# Shaping a minibinder against a Pcc1-like KEOPS subunit

Our starting design is an 85-residue minibinder that sits against a strand and a helix of its target, the Pcc1-like subunit of the KEOPS complex from Halobacteria. All structures and binding effects here are computed, not measured.

Target sequence: MSSHDATLEFDYETPSRAELVATSVAREIGEIDDERSRTILERDGSCVRIDIDAEDVVALRAALNTWFSLVDVAERAADAGEAVLTAQ

Starting design: EKLIFLNYFIDKETGNIYAVARYEDGRGAVLQDNPENEEPLEVLFEVEDEELAKKLFKIIRRAVEEEGLTAEEAIKLAEEFLKEQ

Predicted starting complex, target first:
């Protein structure tokens, strides 16, 4: 059974940005989770937390690589969303 | 041993991912995923506390993002900083 886990704790400048990032990431969890790893997403104010539990260290590191890429995409989407809001 | 990742950046030119993390006991780590390596996310530095890891991470990020240095050059700068501690 898995004994390998990690957490991503990203603090953003505003709760609004954290919400945009969390919403983007949440859409990907159901499509990515597999039997080698499981993921839990939580948001508290301006902090987004992603808990990852994997069956071994190789699976954990692969999952982290994937999640960093997805968080990067989510942050770029948040950039675009914030630009629209502030342009009004 | 559980890592709590605090920040990351992606070097778009190489695809390398760099991350900074802490352990629950307060030690810090800086990690790299190099897509040309077979192992995902390698620990580059494991240090006594989170703040030192954050300093090393910032050195690498500036070297890569602002100065355009290679991964090897950026890591060497971080190593030299660590030797001065």
């Amino acid at each position: 059974m898995s004994s390998h886990d990690a957490t991503l704790e990203f603090d953003y400048e505003t709760p609004s940005r954290a919400e945009l990032v969390a919403t983007s990431v949440a859409r990907e969890i159901g499509e990515i989770d597999d039997e080698r790893s499981r993921t839990i997403l939580e948001r508290d104010g301006s902090c987004v937390r992603i808990d990852i539990d994997a069956e071994d260290v190789v699976a954990l590191r692969a999952a982290l690589n994937t999640w960093f890429s997805l968080v990067d995409v989510a942050e770029r989407a948040a950039d675009a969303g914030e630009a629209v809001l502030t342009a009004q | 041993e559980k890592l709590i990742f605090l920040n990351y950046f992606i070097d778009k030119e190489t695809g390398n991912i760099y991350a900074v993390a802490r352990y629950e006991d307060g030690r810090g780590a800086v990690l790299q995923d190099n897509p040309e390596n077979e192992e995902p996310l390698e620990v580059l530095f494991e240090v006594e506390d989170e703040e030192l890891a954050k300093k090393l991470f910032k050195i690498i990020r500036r070297a890569v993002e602002e100065e355009g240095l290679t991964a090897e050059e950026a890591i060497k700068l971080a190593e030299e900083f660590l030797k001065e501690q």

The binder's first strand pairs with the target's, L3 and F5 making backbone hydrogen bonds to target T7 and E9. Side chains from neighbouring strands, including Y8, I17 and A19, lie against the target helix around F68. Residues belong to the binder unless marked as the target's. Each trial modifies the current lead, the best design so far.

## K12->H/L41->W

Both positions are in loops: K12 has no stable contact, and L41 rests on target L64. Is this variant a gain or a loss for binding, in your view?

A predicted gain, and it becomes the current lead. W41 spreads over target R61, L64 and F68 and hydrogen-bonds to target N65, while H12 only grazes target D72 and R76. The broad indole, with its hydrogen-bond donor, is the likelier contributor, though neither substitution is tested alone.

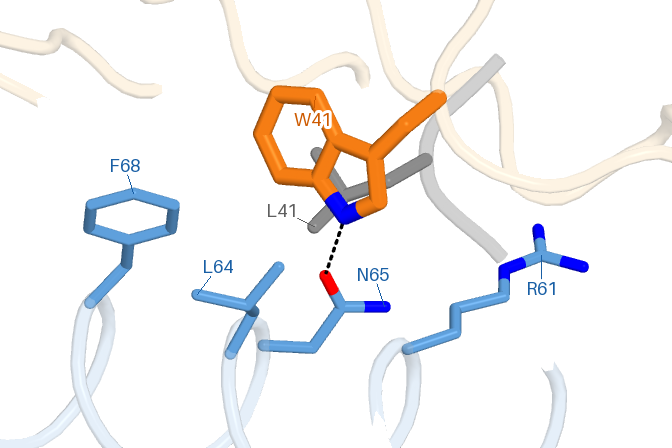
L41->W beside target R61, L64, N65 and F68, with the old side chain gray, the new one orange and target residues blue. Each close-up shows one of several predicted models, with close polar atoms joined by dashes; some don't hold up in repeat predictions, and the text doesn't count them.

## F5->I/I17->D/R22->L

F5 nestles among target A6, L8, L64 and F68. On the third strand, I17 touches target N65 and F68, and R22 forms a salt bridge with target E9. Would these substitutions make a poorer binder?

Yes, a much poorer one in the model. I5 keeps the strand pairing but loses target A6 and L64, D17 leaves target F68, and the salt bridge disappears. Any of these losses could contribute.

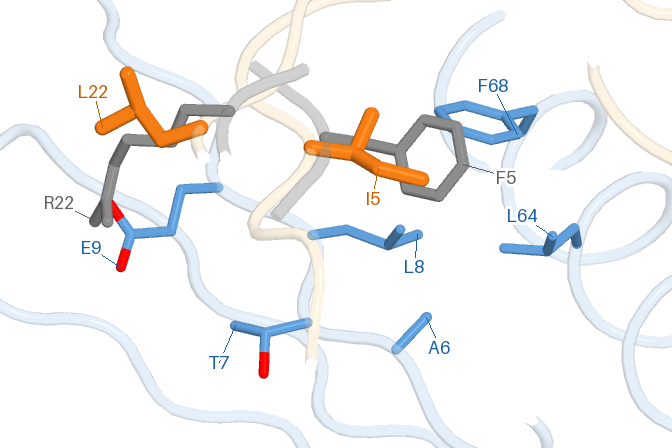
F5->I and R22->L with target A6, L8, E9, L64 and F68.

## L6->M/I17->M

L6, in a loop, brushes target E9 and F10, while I17 lies across target N65 and F68. If both become methionine, do we lose affinity?

Yes, predicted affinity falls. M6 stays peripheral, M17 touches target N65 but not F68, and D33 loses its hydrogen bond to target N65. A flexible chain may fill this spot less well than branched isoleucine.

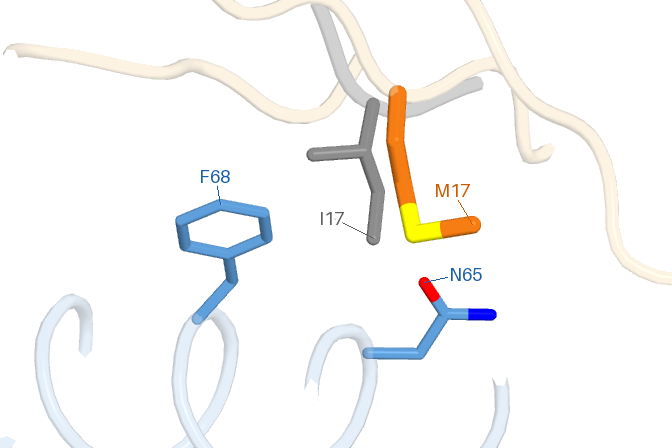
I17->M beside target N65 and F68.

## Y8->H/I10->K/R61->M

On the second strand, Y8 contacts target F10, F68, V71 and D72, hydrogen-bonding to target E75 and the D72 backbone. I10 also rests on target D72; the binder's own R61, in a helix, is off the interface. Briefly, what happens to binding?

The prediction is that it suffers. H8 contacts only target F68, and K10 and M61 find no lasting partner. Histidine is probably too short to span the surface that tyrosine covers.

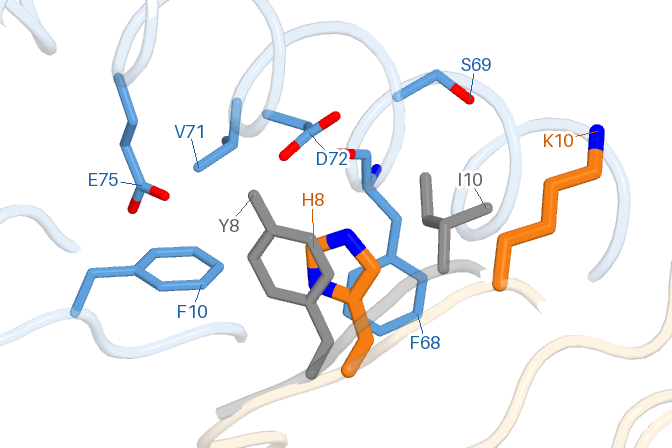
Y8->H and I10->K with target F10, F68, V71, D72 and E75.

## F5->R/E38->Y

F5 lies between the target's strand and helix, and loop residue E38 just reaches target R61. What is your call: keep, cut or indifferent?

Cut; modelled binding worsens sharply. R5 still touches target L8, L64 and F68 but loses A6, and Y38 remains marginal. A charge in this hydrophobic pocket is likely costly.

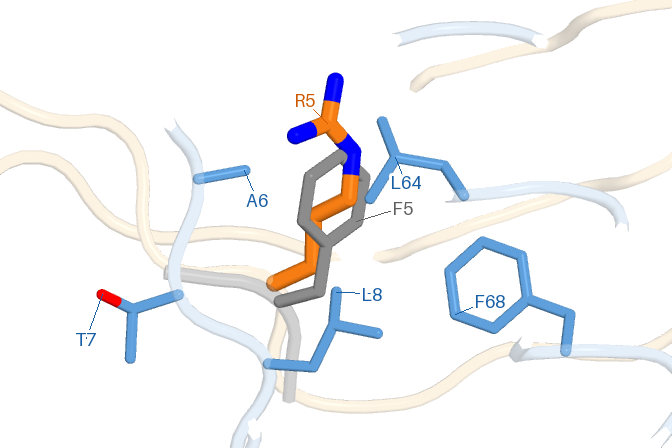
F5->R among target A6, L8, L64 and F68.

## F5->L/P35->I/E38->Q

Here leucine replaces the ring that meets target A6, L8, L64 and F68. P35 and E38 both skim target R61 from a loop. Would you expect a gain or a loss?

A large predicted loss. No reliable binding arrangement emerges, so there are no new contacts to read. Hydrophobicity alone may be insufficient at position 5, although the loop substitutions could share the blame.

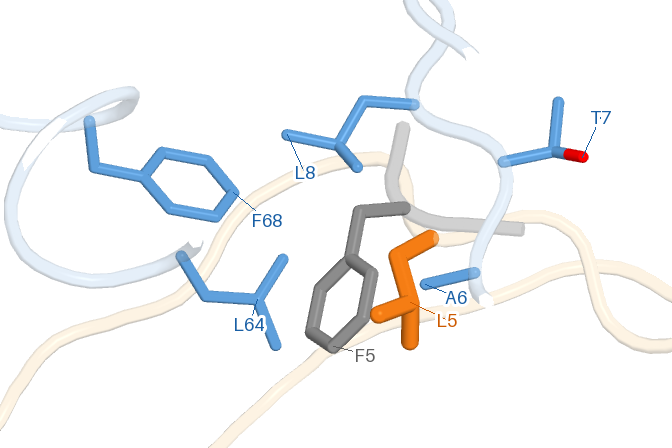
F5->L with target A6, L8, L64 and F68.

## K2->Q/L6->P/N7->D

K2 touches target D5 and A6, hydrogen-bonds to target T7, and sits near the like charge of target R49. L6 and N7 have only glancing contacts around target F10. Suppose we change all three: is the binder poorer?

No, it is predicted to be better, and becomes the current lead. Q2 keeps the bond to target T7 without the repulsion, while P6 and D7 stay peripheral. Elsewhere, H12 bonds to target D72, W41 bonds to the backbone of target R61, and A19 meets target F68, though D33 loses a salt bridge to target R61. Charge relief and a stiffer loop are both plausible explanations.

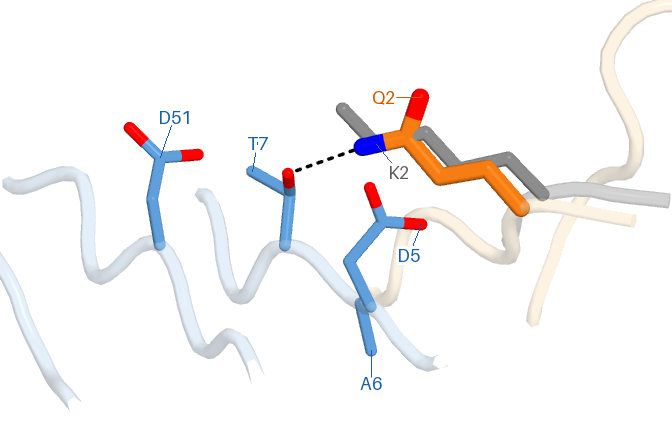
K2->Q near target D5, A6, T7 and D51.

## Q2->M/F5->Y/I17->L

Q2 hydrogen-bonds to target T7, F5 occupies its pocket, and I17 touches target N65 and F68. If we make these substitutions, do we lose affinity?

Yes, computed affinity falls steeply. M2 loses the hydrogen bond and L17 loses target N65, yet Y5 retains phenylalanine's contacts. Its hydroxyl may be unwelcome in nonpolar surroundings, but the contacts alone cannot show that.

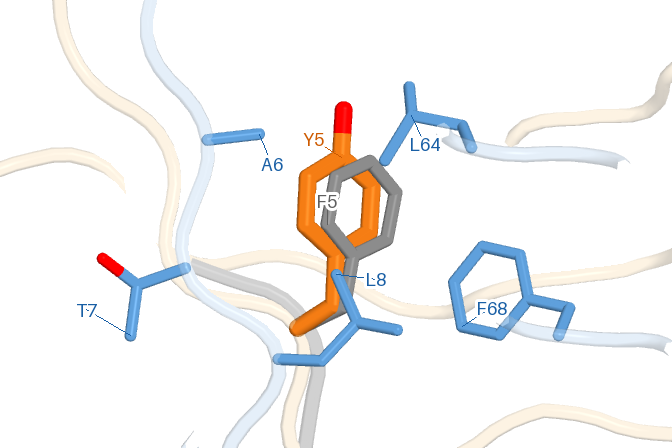
F5->Y among target A6, L8, L64 and F68.

## E1->S/L3->N/N37->D

E1 grazes target S3, L3 pairs through its backbone with target T7, and loop residue N37 has no regular partner. In brief, what is the effect on binding?

Essentially none is predicted, so the current lead stays. S1 brushes target D5, and N3 preserves the pairing. Target R61 gains bonds to D33, N34, D37 and E39 but loses its backbone bond to W41, so gains and losses may cancel.

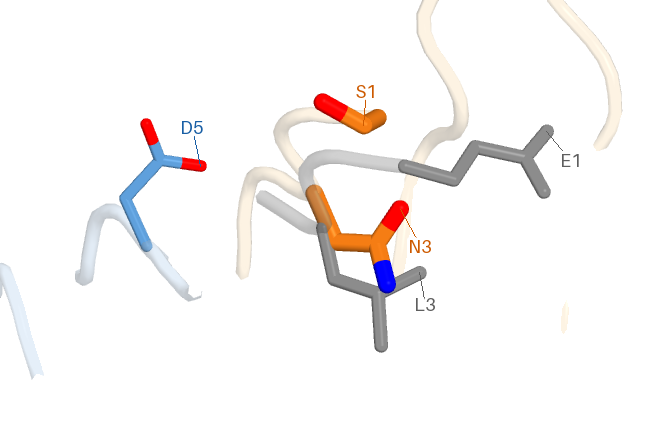
L3->N and E1->S with target D5.

## L3->N/N37->D

Now E1 remains, while we again replace L3, paired with target T7, and the unengaged N37. Keep, cut or indifferent?

Cut; predicted binding worsens. The contacts rearrange much as before, except that E39 gains no bond to target R61. Since the two variants differ only by E1->S, serine appears helpful in this background, for reasons the contacts leave unclear.

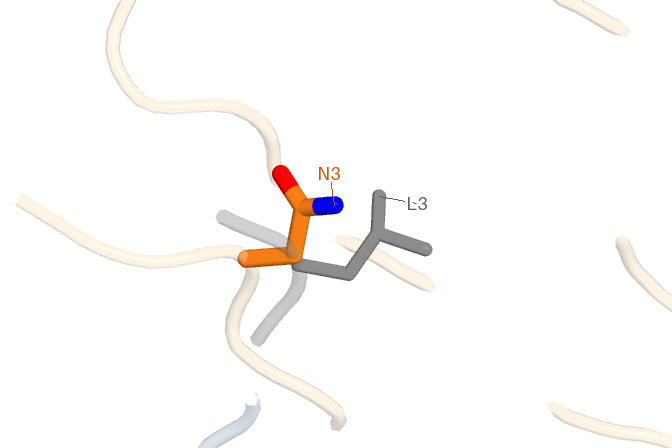
L3->N, with no target residue close enough to draw.

## F5->I/Y8->L

F5 and Y8 both touch target F68, and between them reach from target A6 to E75. With aliphatic side chains in their place, do you foresee a gain or a loss?

A large loss, by the prediction, with no dependable model of the complex. The smaller side chains probably cannot reproduce the rings' broad packing, and leucine lacks tyrosine's hydroxyl.

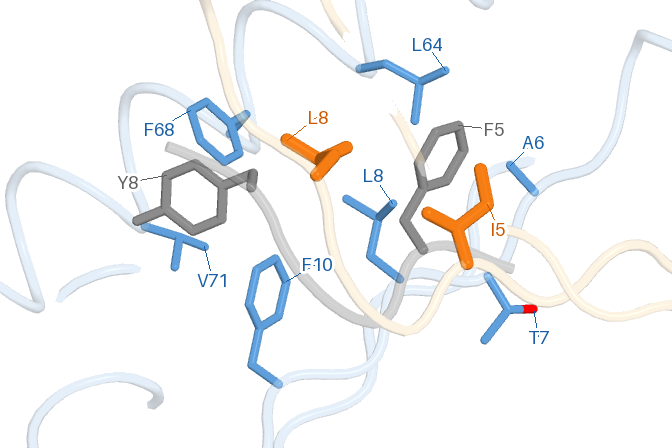
F5->I and Y8->L with target L8, F10, L64, F68 and V71.

## Q2->K/P6->L/H12->K

Q2 bonds to target T7, P6 skims target E9 and F10, and H12 bonds to target D72 and R76. Suppose all three revert to their starting residues: is this a poorer binder?

Yes, it is expected to be poorer. L6 stays marginal, and K12 gains a salt bridge with target D72, but K2 sits near target R49 and K12 near target R76. Repulsion from these arginines may outweigh the new attraction.

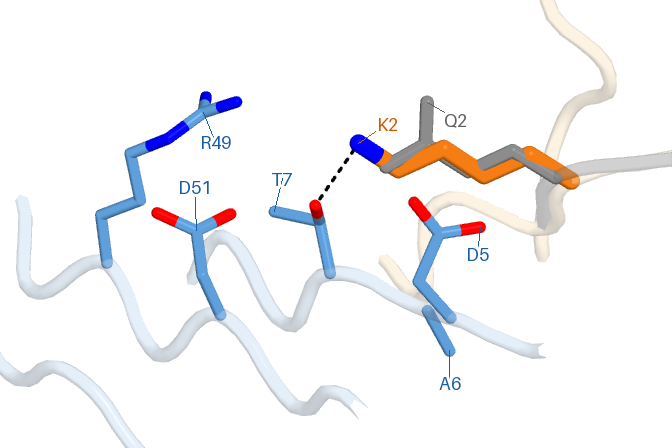
Q2->K near target D5, T7, R49 and D51.

## P6->V/R22->E

P6 lies at the fringe of target E9 and F10, and R22 pairs with the charge of target E9. Do these substitutions cost affinity?

Yes, heavily in the model. V6 remains at the fringe, E22 loses contact, and A19 comes away from target F68. As with the earlier leucine at 22, losing the salt bridge is a likely cause, and glutamate may add repulsion.

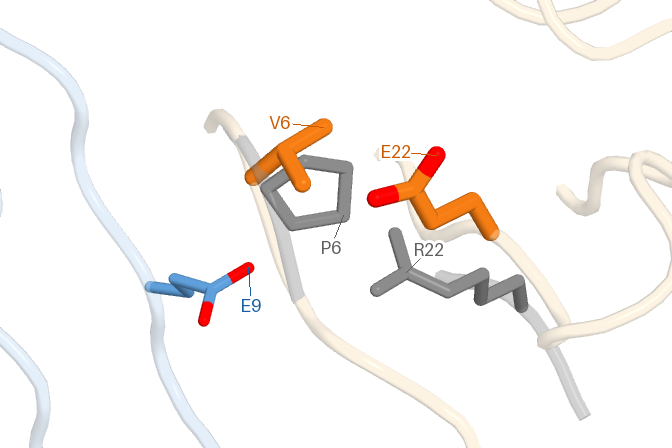
P6->V and R22->E with target E9.

## H12->L/I17->V/D33->P

H12 bonds to target D72 and R76, I17 touches target N65 and F68, and D33, on the fourth strand, hydrogen-bonds to target N65. Briefly, how does binding respond?

It is predicted to weaken. L12 merely rests on target R76, and V17 keeps only target F68. P33 touches target F68 and makes a backbone bond with target N65, but W41 shifts from target R61 and F68 toward L60. That shift and the lost histidine bonds may both matter.

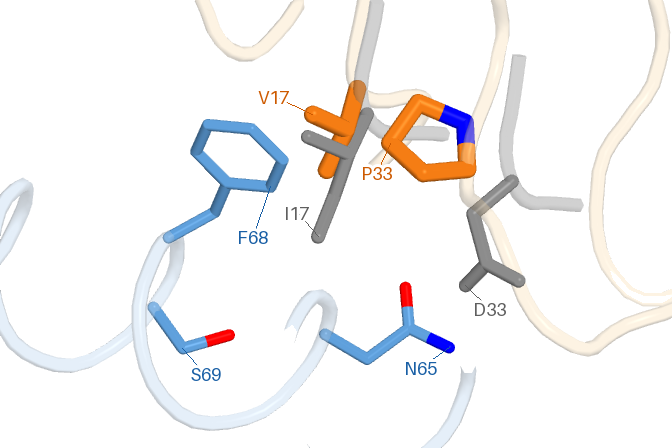
I17->V and D33->P beside target N65, F68 and S69.

## Y8->N/I10->T

Y8 stretches from target F10 to E75, with I10 alongside on target D72. Your call on smaller polar replacements: keep, cut or indifferent?

Cut; computed binding is far worse. N8 reaches only target F68, T10 scarcely meets target D72, and R22 loses its salt bridge. Polarity without tyrosine's size seems insufficient here.

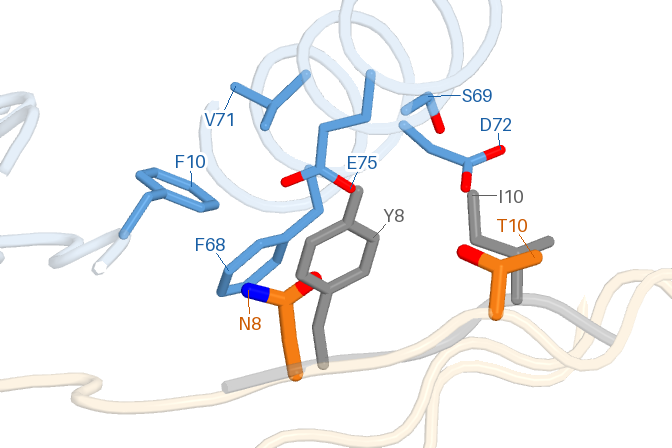
Y8->N and I10->T with target F10, F68, V71, D72 and E75.

## L3->I/F5->M/P6->N

L3 and F5 pair with the target strand, F5 also fills the pocket, and P6 brushes target E9 and F10. Would you judge this a gain or a loss?

A large modelled loss. The pairing survives and N6 stays peripheral, but M5 misses target A6, and A19 leaves target F68. Like the other replacements at 5, methionine suggests a preference for a flat, wholly nonpolar ring.

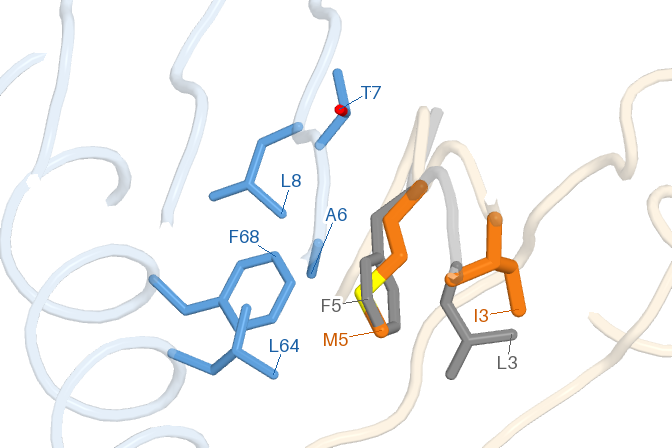
F5->M and L3->I with target A6, T7, L8, L64 and F68.

## E1->S/L31->Y/R61->K

E1 grazes target S3. Neither L31, on the fourth strand, nor the binder's R61 holds a contact. Would these substitutions make a poorer binder?

No, the model favors it, and it becomes the current lead. Y31 reaches target M1, S1 still grazes target S3, and K61 stays off the interface, while Q2 loses target D5. Tyrosine's added reach may help, as may the serine, judging from the earlier comparison.

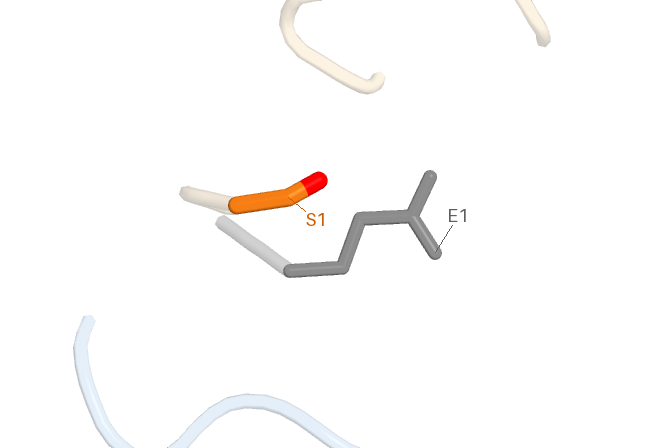
E1->S, with no target residue close enough to draw.

## What this target wants

That last variant is the best overall, predicted to bind far better than the start through a confidently modelled interface. It carries E1->S/K2->Q/L6->P/N7->D/K12->H/L31->Y/L41->W/R61->K.

Final design: SQLIFPDYFIDHETGNIYAVARYEDGRGAVYQDNPENEEPWEVLFEVEDEELAKKLFKIIKRAVEEEGLTAEEAIKLAEEFLKEQ

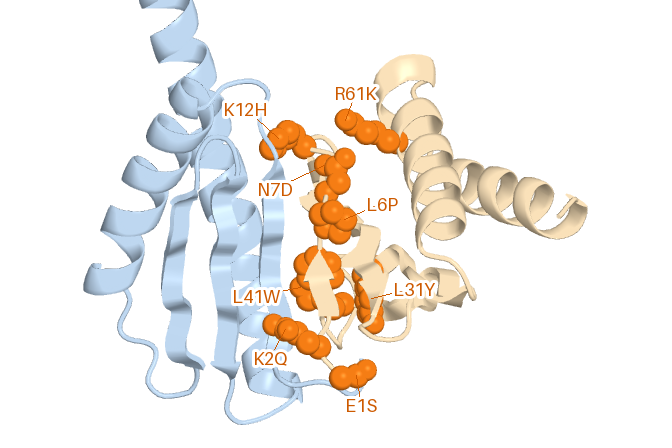
The final complex, with the target pale blue, the binder pale orange and side chains that differ from the start as orange spheres.

The predictions favor a strand paired with target T7 and E9, and aromatic side chains gathered around target F68. Position 5 suits phenylalanine: every variant replacing it fares far worse, although each also carries other substitutions. Position 8 suits tyrosine, which combines broad packing with a hydrogen bond to target E75. Tryptophan at 41 covers the helix from target R61 to F68.

Around this core, the favored designs keep isoleucine at 10 and 17, arginine at 22 opposite target E9, and D33 bonded to target N65. They place uncharged hydrogen-bonding residues, glutamine and histidine, at 2 and 12. Proline at 6 and tyrosine at 31 accompany predicted gains without being isolated.

The predictions argue against shrinking the aromatic residues, adding polarity at 5, removing the positive charge at 22, or placing lysines near target R49 and R76.